# Substitutions in a minibinder against a PKD domain-containing protein

The target is a PKD domain-containing protein from Bacteroidetes bacterium GWA2_32_17.

Target sequence: MKIRKAILLIIFVQCVLSCNRPNPTACFTVNKSTVNVGDTIIFTNCSEYDGGSTYTIWQLGDTQIVNNGENVQRVYNISKQYIITISIGGRSDGDSQSKKIIIQ

Starting binder, the first reference: NSVLFNDIPPDASQEGKREALLKFFEQLVKQEPNDAYHIKNAMRFLVKKILSEEDFEIFEKQMEEIIEEILSQ

Backbone model:
């Protein structure tokens, strides 16, 4: 009986010390290595979060912002460089990842 | 379930950028109030690339105030 109480206390202390929520890890991929004006580009969310749900916001360049937790796609009609960012929010923290794409 | 936001000109004042981003945040939280803190944490990373450090601190406080107001209803 005394050993069971000590084990329960150890479990309780370990739960308190381990009950922090993991941080999301932002990730996305682009479906094309060479991109031309008029191409459809698919951005795929590969973010990881081991502690539950996340909220996802994309910045697709030229100030366009989309809240979508899955894949997004876009056609770019102007040849230039764009910075694409995925931002992920968990309950306690978040993360972001940016990549430059070049539309030829 | 997506919201487009295209209204931040690159030459807007920091206050103007902050007000536009705050309006966008409020809209997102009203649509999904149960995700309010998830939305806030995503927005924190989004705005770091747009706002100065001083305006980021104001924005973060303003987001908390909006969440408290919406969730108290």

All structures and binding effects described here are computed, not measured.

## Candidate 1

Should F5L with F24W and E32K be considered a gain-of-binding variant?

Prediction: No, the computed effect is neutral. Binder Phe5 in strand 1 and Phe24 in helix 1 both rest against target Ile65, whereas their replacements only graze target Gln64 and Ile57, respectively. Binder loop position 32 skims target Tyr55 with either charge. The contacts do not explain why the lost packing costs so little.

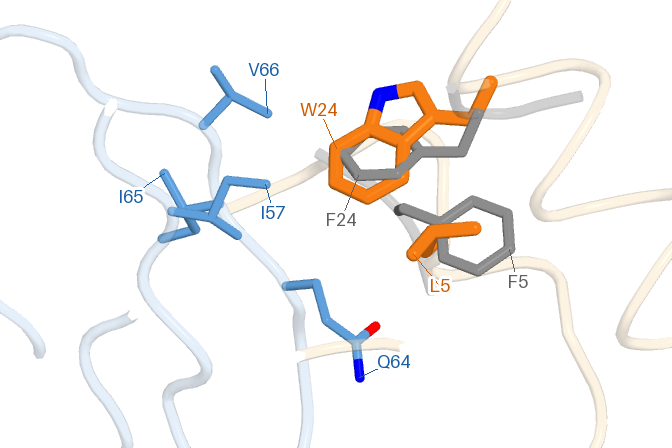
F5L and F24W near target Ile57, Gln64 and Ile65, with old side chains gray, new ones orange and target residues blue. The close-ups each come from a single predicted structure, whose polar contacts are dashed; the description keeps to bonds found in a majority of the models.

## Candidate 2

Does combining N1H, H38S and N41T weaken the interaction?

Prediction: Yes, it weakens the modelled interaction. In binder helix 2, Ser38 hydrogen-bonds to target Ser53 but lacks histidine's packing against Gly89, Gly90 and Arg91. Binder Thr41 keeps asparagine's hydrogen bond to the target's Gly90 backbone but drops the one to Arg91. Binder position 1 also loses its backbone bond to target Asn67. A looser hold on the target loop may be responsible, though no substitution is isolated.

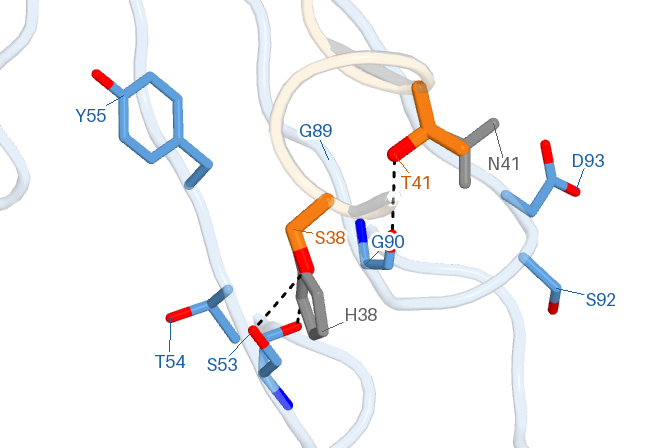
N41T and H38S beside target Ser53, Thr54, Gly90 and Asp93.

## Candidate 3

What's the binding verdict on N1L, E32V and H38L together?

Prediction: Unfavorable, with far weaker binding expected. Hydrocarbon side chains replace polar ones at two binder loop positions and at His38, which hydrogen-bonds to the target's Ser53 backbone. Leucine's side chain cannot make that bond, but no reliable pose emerges, so the cause is uncertain.

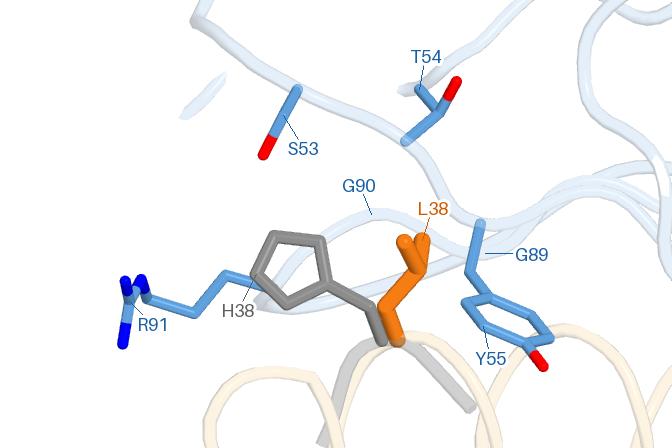
H38L laid onto the reference pose, near target Ser53, Thr54, Gly90 and Arg91.

## Candidate 4

If the binder carried F45G, would its binding get stronger?

Prediction: Yes, it is expected to get stronger. In binder helix 2, Phe45 lies against target Gly94, Asp95 and Ser96, while glycine makes a backbone hydrogen bond to Ser96. The binder shifts, its Phe5 and Phe24 moving from target Ile65 to Gln59. Removing the ring plausibly lets the helix settle closer to the target strand. F45G is carried forward in the new reference.

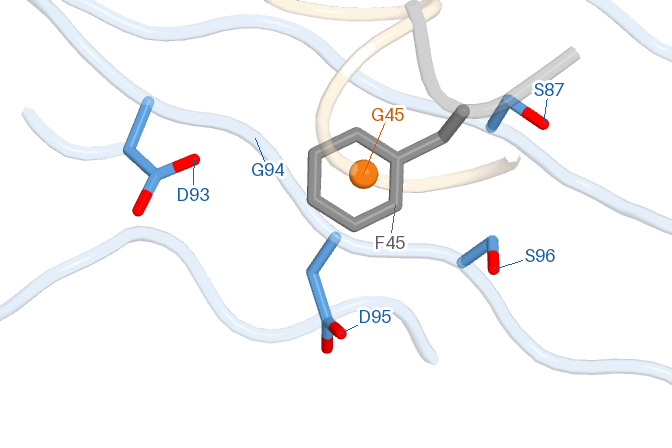
F45G beside target Gly94, Asp95 and Ser96.

## Candidate 5

Would H38N be considered an affinity-maturing change?

Prediction: No, predicted affinity stays flat. In the shifted pose, binder His38 sits against target Ser53 and Tyr55, and asparagine does the same. A smaller polar side chain apparently serves as well here. The reference keeps histidine.

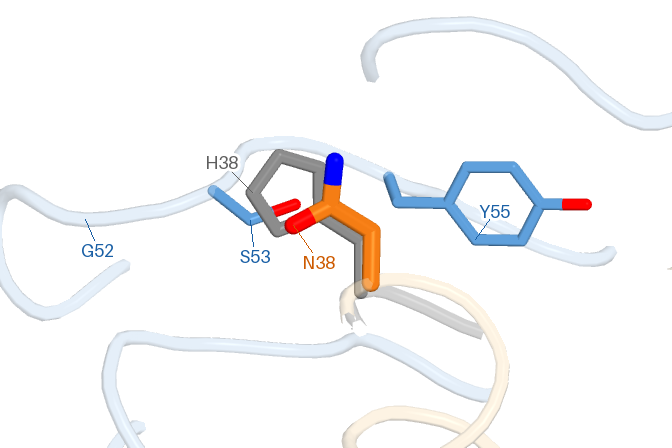
H38N beside target Gly52, Ser53 and Tyr55.

## Candidate 6

Should F24A with N41L and A42V be considered a gain-of-binding variant?

Prediction: No, it loses much of its computed binding. Binder Ala24 gives up phenylalanine's packing against target Gln59 and Gln64. Binder Leu41 lacks the amide that hydrogen-bonds to the target backbone at Gly90 and Arg91. Binder position 42 extends its contacts from target Ile88 to Tyr55, Ile57, Ser87 and Gly89 as well, and the pose moves. The extra packing seems unable to offset the losses, although the three effects cannot be separated.

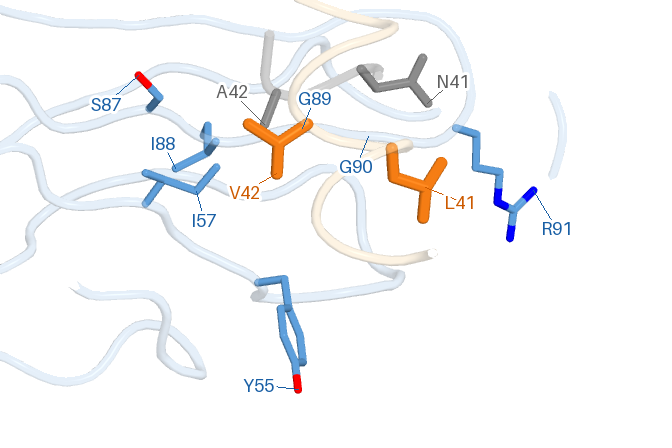
A42V and N41L near target Tyr55, Ile57, Ile88 and Gly90.

## Candidate 7

Does L4I weaken the interaction between binder and target?

Prediction: No, the modelled interaction is essentially unaffected. Neither leucine nor isoleucine at this position in binder strand 1 makes lasting contact with the target, which probably explains why the branching matters little.

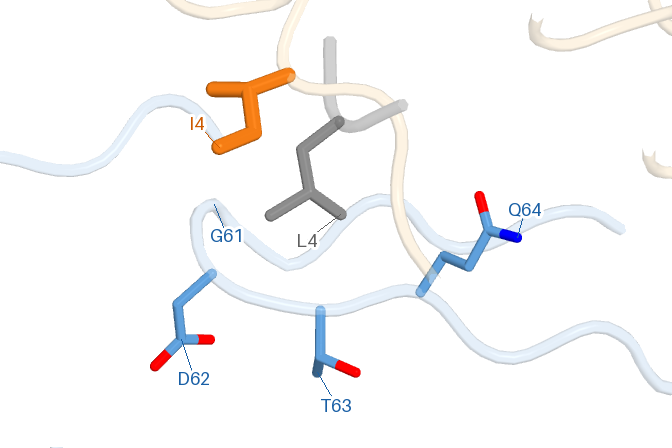
L4I with target Gly61, Asp62, Thr63 and Gln64.

## Candidate 8

What's the binding verdict on L46V?

Prediction: Unfavorable, with weaker computed binding. Leu46 in binder helix 2 lightly brushes target Gln59, Thr85, Ser87 and Ser96, while valine reaches only the serines. Its shorter reach may account for the loss, as may its branching near the backbone, which suits helices less well.

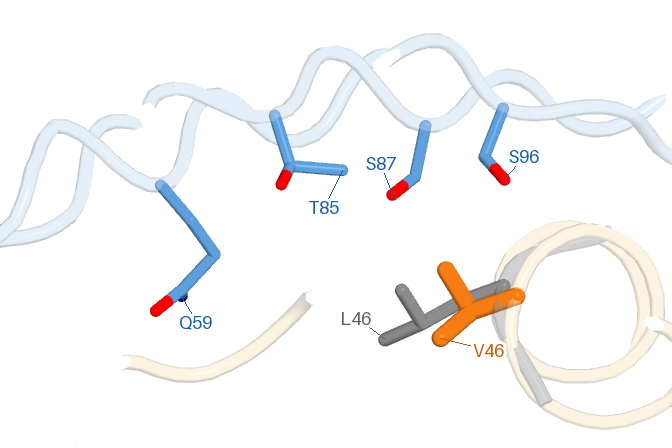
L46V facing target Gln59, Thr85, Ser87 and Ser96.

## Candidate 9

If the binder carried I39W, R44Y and L46S, would its binding get stronger?

Prediction: No, it is expected to weaken greatly. All three lie in binder helix 2. Tryptophan adds bulk where Ile39 meets target Tyr55, tyrosine cannot reproduce the salt bridge from Arg44 to target Asp93, and serine removes most of the Leu46 side chain. Any of these could hurt, but the complex is too uncertain to show new contacts.

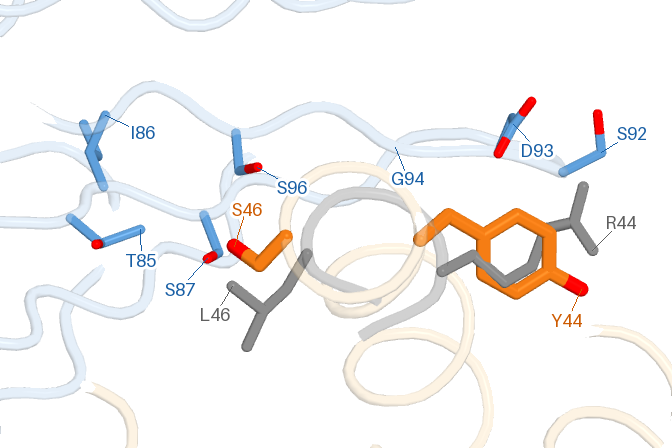
L46S and R44Y laid onto the reference pose, near target Thr85, Ser87, Ser92 and Asp93.

## Candidate 10

Would G45K be considered an affinity-maturing change?

Prediction: No, it sharply erodes predicted affinity. Binder Gly45 hydrogen-bonds through its backbone to target Ser96, and the lysine variant finds no dependable pose. This close approach probably leaves little room for a long, charged side chain. The original uncharged phenylalanine fits, but in a different and less favored pose.

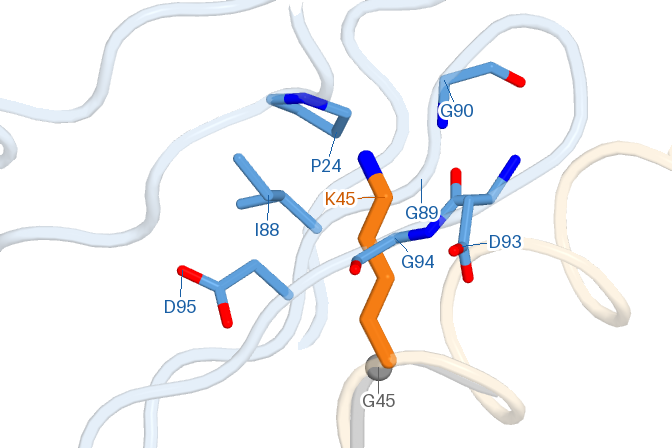
G45K laid onto the reference pose, near target Ile88, Asp93, Gly94 and Asp95.

## Candidate 11

Should F5Y be considered a gain-of-binding variant?

Prediction: No, modelled binding is about the same. Binder Phe5 leans on target Gln59, whereas tyrosine only skims Gln59 and Thr85. Binder Ala42 meanwhile gains packing against target Tyr55. These small changes may offset each other.

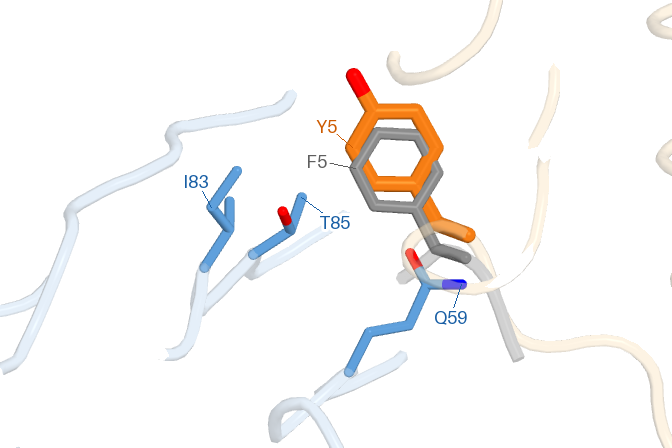
F5Y near target Gln59, Ile83 and Thr85.

## Candidate 12

Does I39F weaken the interaction between binder and target?

Prediction: Yes, it greatly weakens the computed interaction. Both side chains pack against target Tyr55 from binder helix 2, and binder Asp35 even gains a hydrogen bond to that tyrosine. The contacts do not explain the loss. One possibility is that the larger, rigid ring fits the space poorly.

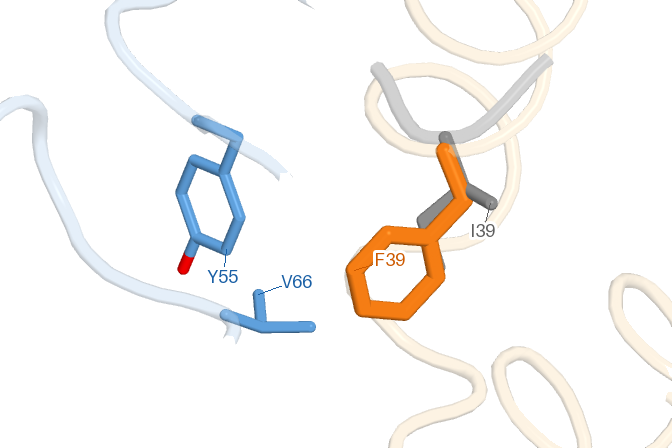
I39F beside target Tyr55 and Val66.

## Candidate 13

What's the binding verdict on L4F, A42N and K48L together?

Prediction: Unfavorable, with far weaker binding expected. In the reference, binder Leu4 has no stable target contact, Ala42 sits against target Ile88, and Lys48 forms a salt bridge with target Asp93 and a hydrogen bond to the Gly94 backbone. Asparagine may crowd the helix face, and leucine cannot make lysine's bonds. With no trustworthy pose for the variant, both explanations remain tentative.

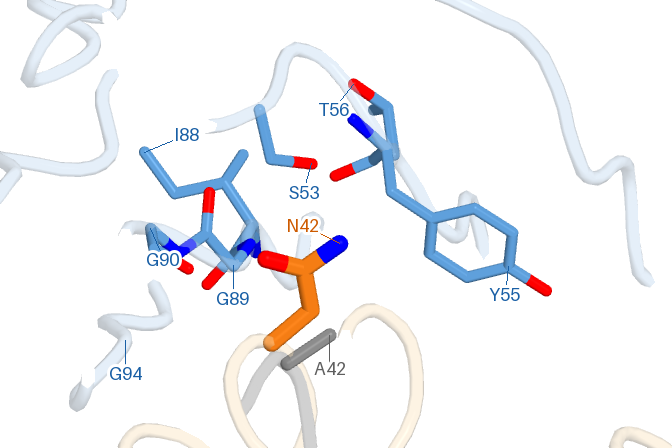
A42N laid onto the reference pose, near target Tyr55, Ile88 and Gly89.

## Candidate 14

If the binder carried L4K, F5S and L46N, would its binding get stronger?

Prediction: No, modelled binding weakens instead. Binder position 4, previously unengaged, gains a backbone hydrogen bond to target Gln64. Binder Ser5 trades ring packing against target Gln59 for a bond to the Gly61 backbone and contact with Asp62. Binder Asn46 turns leucine's light contacts into hydrogen bonds with target Gln59 and Ser87. Polar groups must shed water to pair up, and these new bonds may not repay that cost and the lost hydrophobic surface.

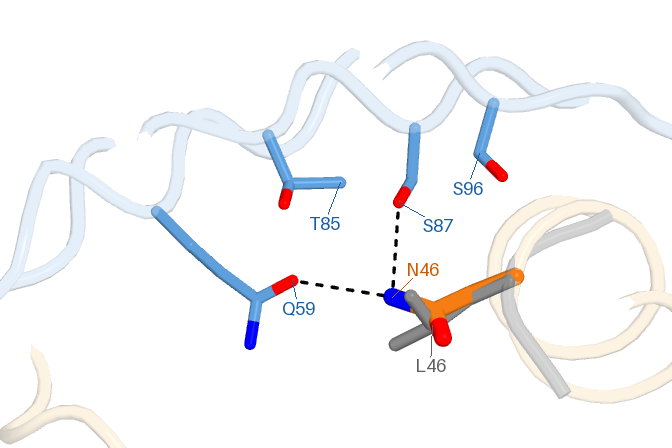
L46N facing target Gln59, Thr85, Ser87 and Ser96.

## Candidate 15

Would V3P, N6V and D7N together be considered an affinity-maturing change?

Prediction: Yes, they mature predicted affinity. In binder strand 1, Asn6 contacts target Gly61 and the Ile83 backbone, whereas Val6 packs against target Ile65 and pairs with it backbone to backbone. Binder positions 3 and 7, previously unengaged, now graze the target, Pro3 at Asn67 and Asn7 at Thr63 and Gln64.

The pose shifts, so that binder Leu4 pairs with the backbone of target Asn67 and binder Phe5 moves from target Gln59 to Val66. Valine's preference for strands may encourage this pairing, but the gain belongs to the set. All three are carried forward in the new reference.

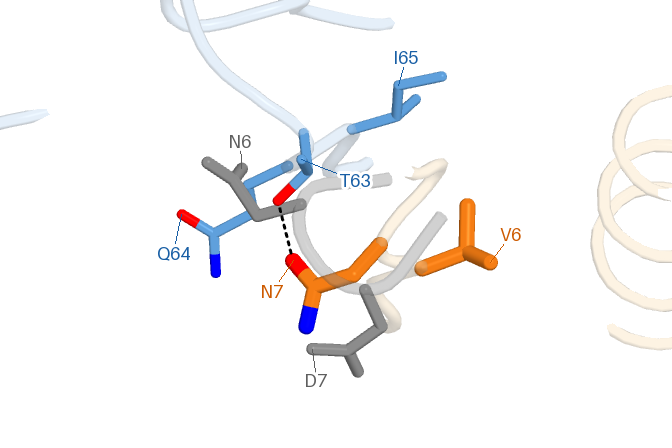
N6V and D7N near target Thr63, Gln64 and Ile65, with the old binder laid onto the new pose.

## Candidate 16

Should Y37F be considered a gain-of-binding variant?

Prediction: No, the computed effect is neutral. From binder helix 2, either ring only brushes target Gly90 and Arg91, so the hydroxyl appears dispensable. Binder Ala42 gains packing against target Ile88 without evident benefit, and the reference keeps tyrosine.

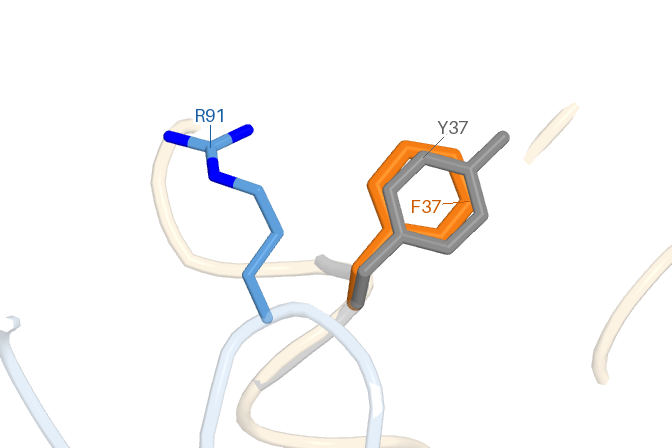
Y37F beside target Arg91.

## What this target wants from a binder

The best design carries V3P, N6V, D7N and F45G. It is predicted to bind better than the starting binder, and its interface is modelled with confidence.

Final sequence: NSPLFVNIPPDASQEGKREALLKFFEQLVKQEPNDAYHIKNAMRGLVKKILSEEDFEIFEKQMEEIIEEILSQ

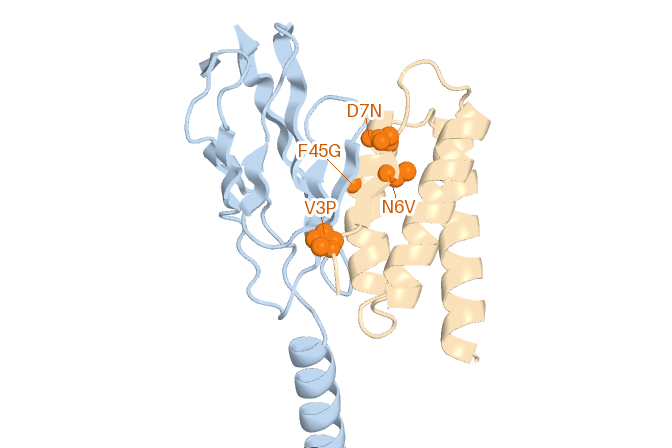
The final complex, with the target pale blue, the binder pale orange and side chains that differ from the start as orange spheres.

The predictions favor a binder strand that pairs with the target's backbone: binder Leu4, Val6 and Ile8 bond to target Asn67, Ile65 and Thr63, respectively. Hydrophobic side chains accompany the pairing, with binder Val6 and Phe24 against target Ile65 and binder Phe5 against target Val66.

Along binder helix 2, they favor polar side chains facing the target loop around Gly90 and Arg91. Binder Asn41 hydrogen-bonds to that loop's backbone and His38 packs against it, with asparagine tolerated at 38 in an earlier pose. Over the target strands, they favor aliphatic binder residues: Ile39 on target Tyr55, Ala42 and Met43 on target Ile57, and Leu46 reaching target Ile57, Gln59, Ile65 and Thr85. Glycine is the best residue tried at binder position 45.

The clearest things to avoid in the binder are phenylalanine at 39, lysine at 45 and valine at 46, each of which lowers predicted binding alone. Replacing Asn41, enlarging Ala42 and removing the charge of Arg44 or Lys48 also look risky, though that evidence comes only from combined substitutions. Extra hydrogen bonds do not by themselves ensure stronger predicted binding.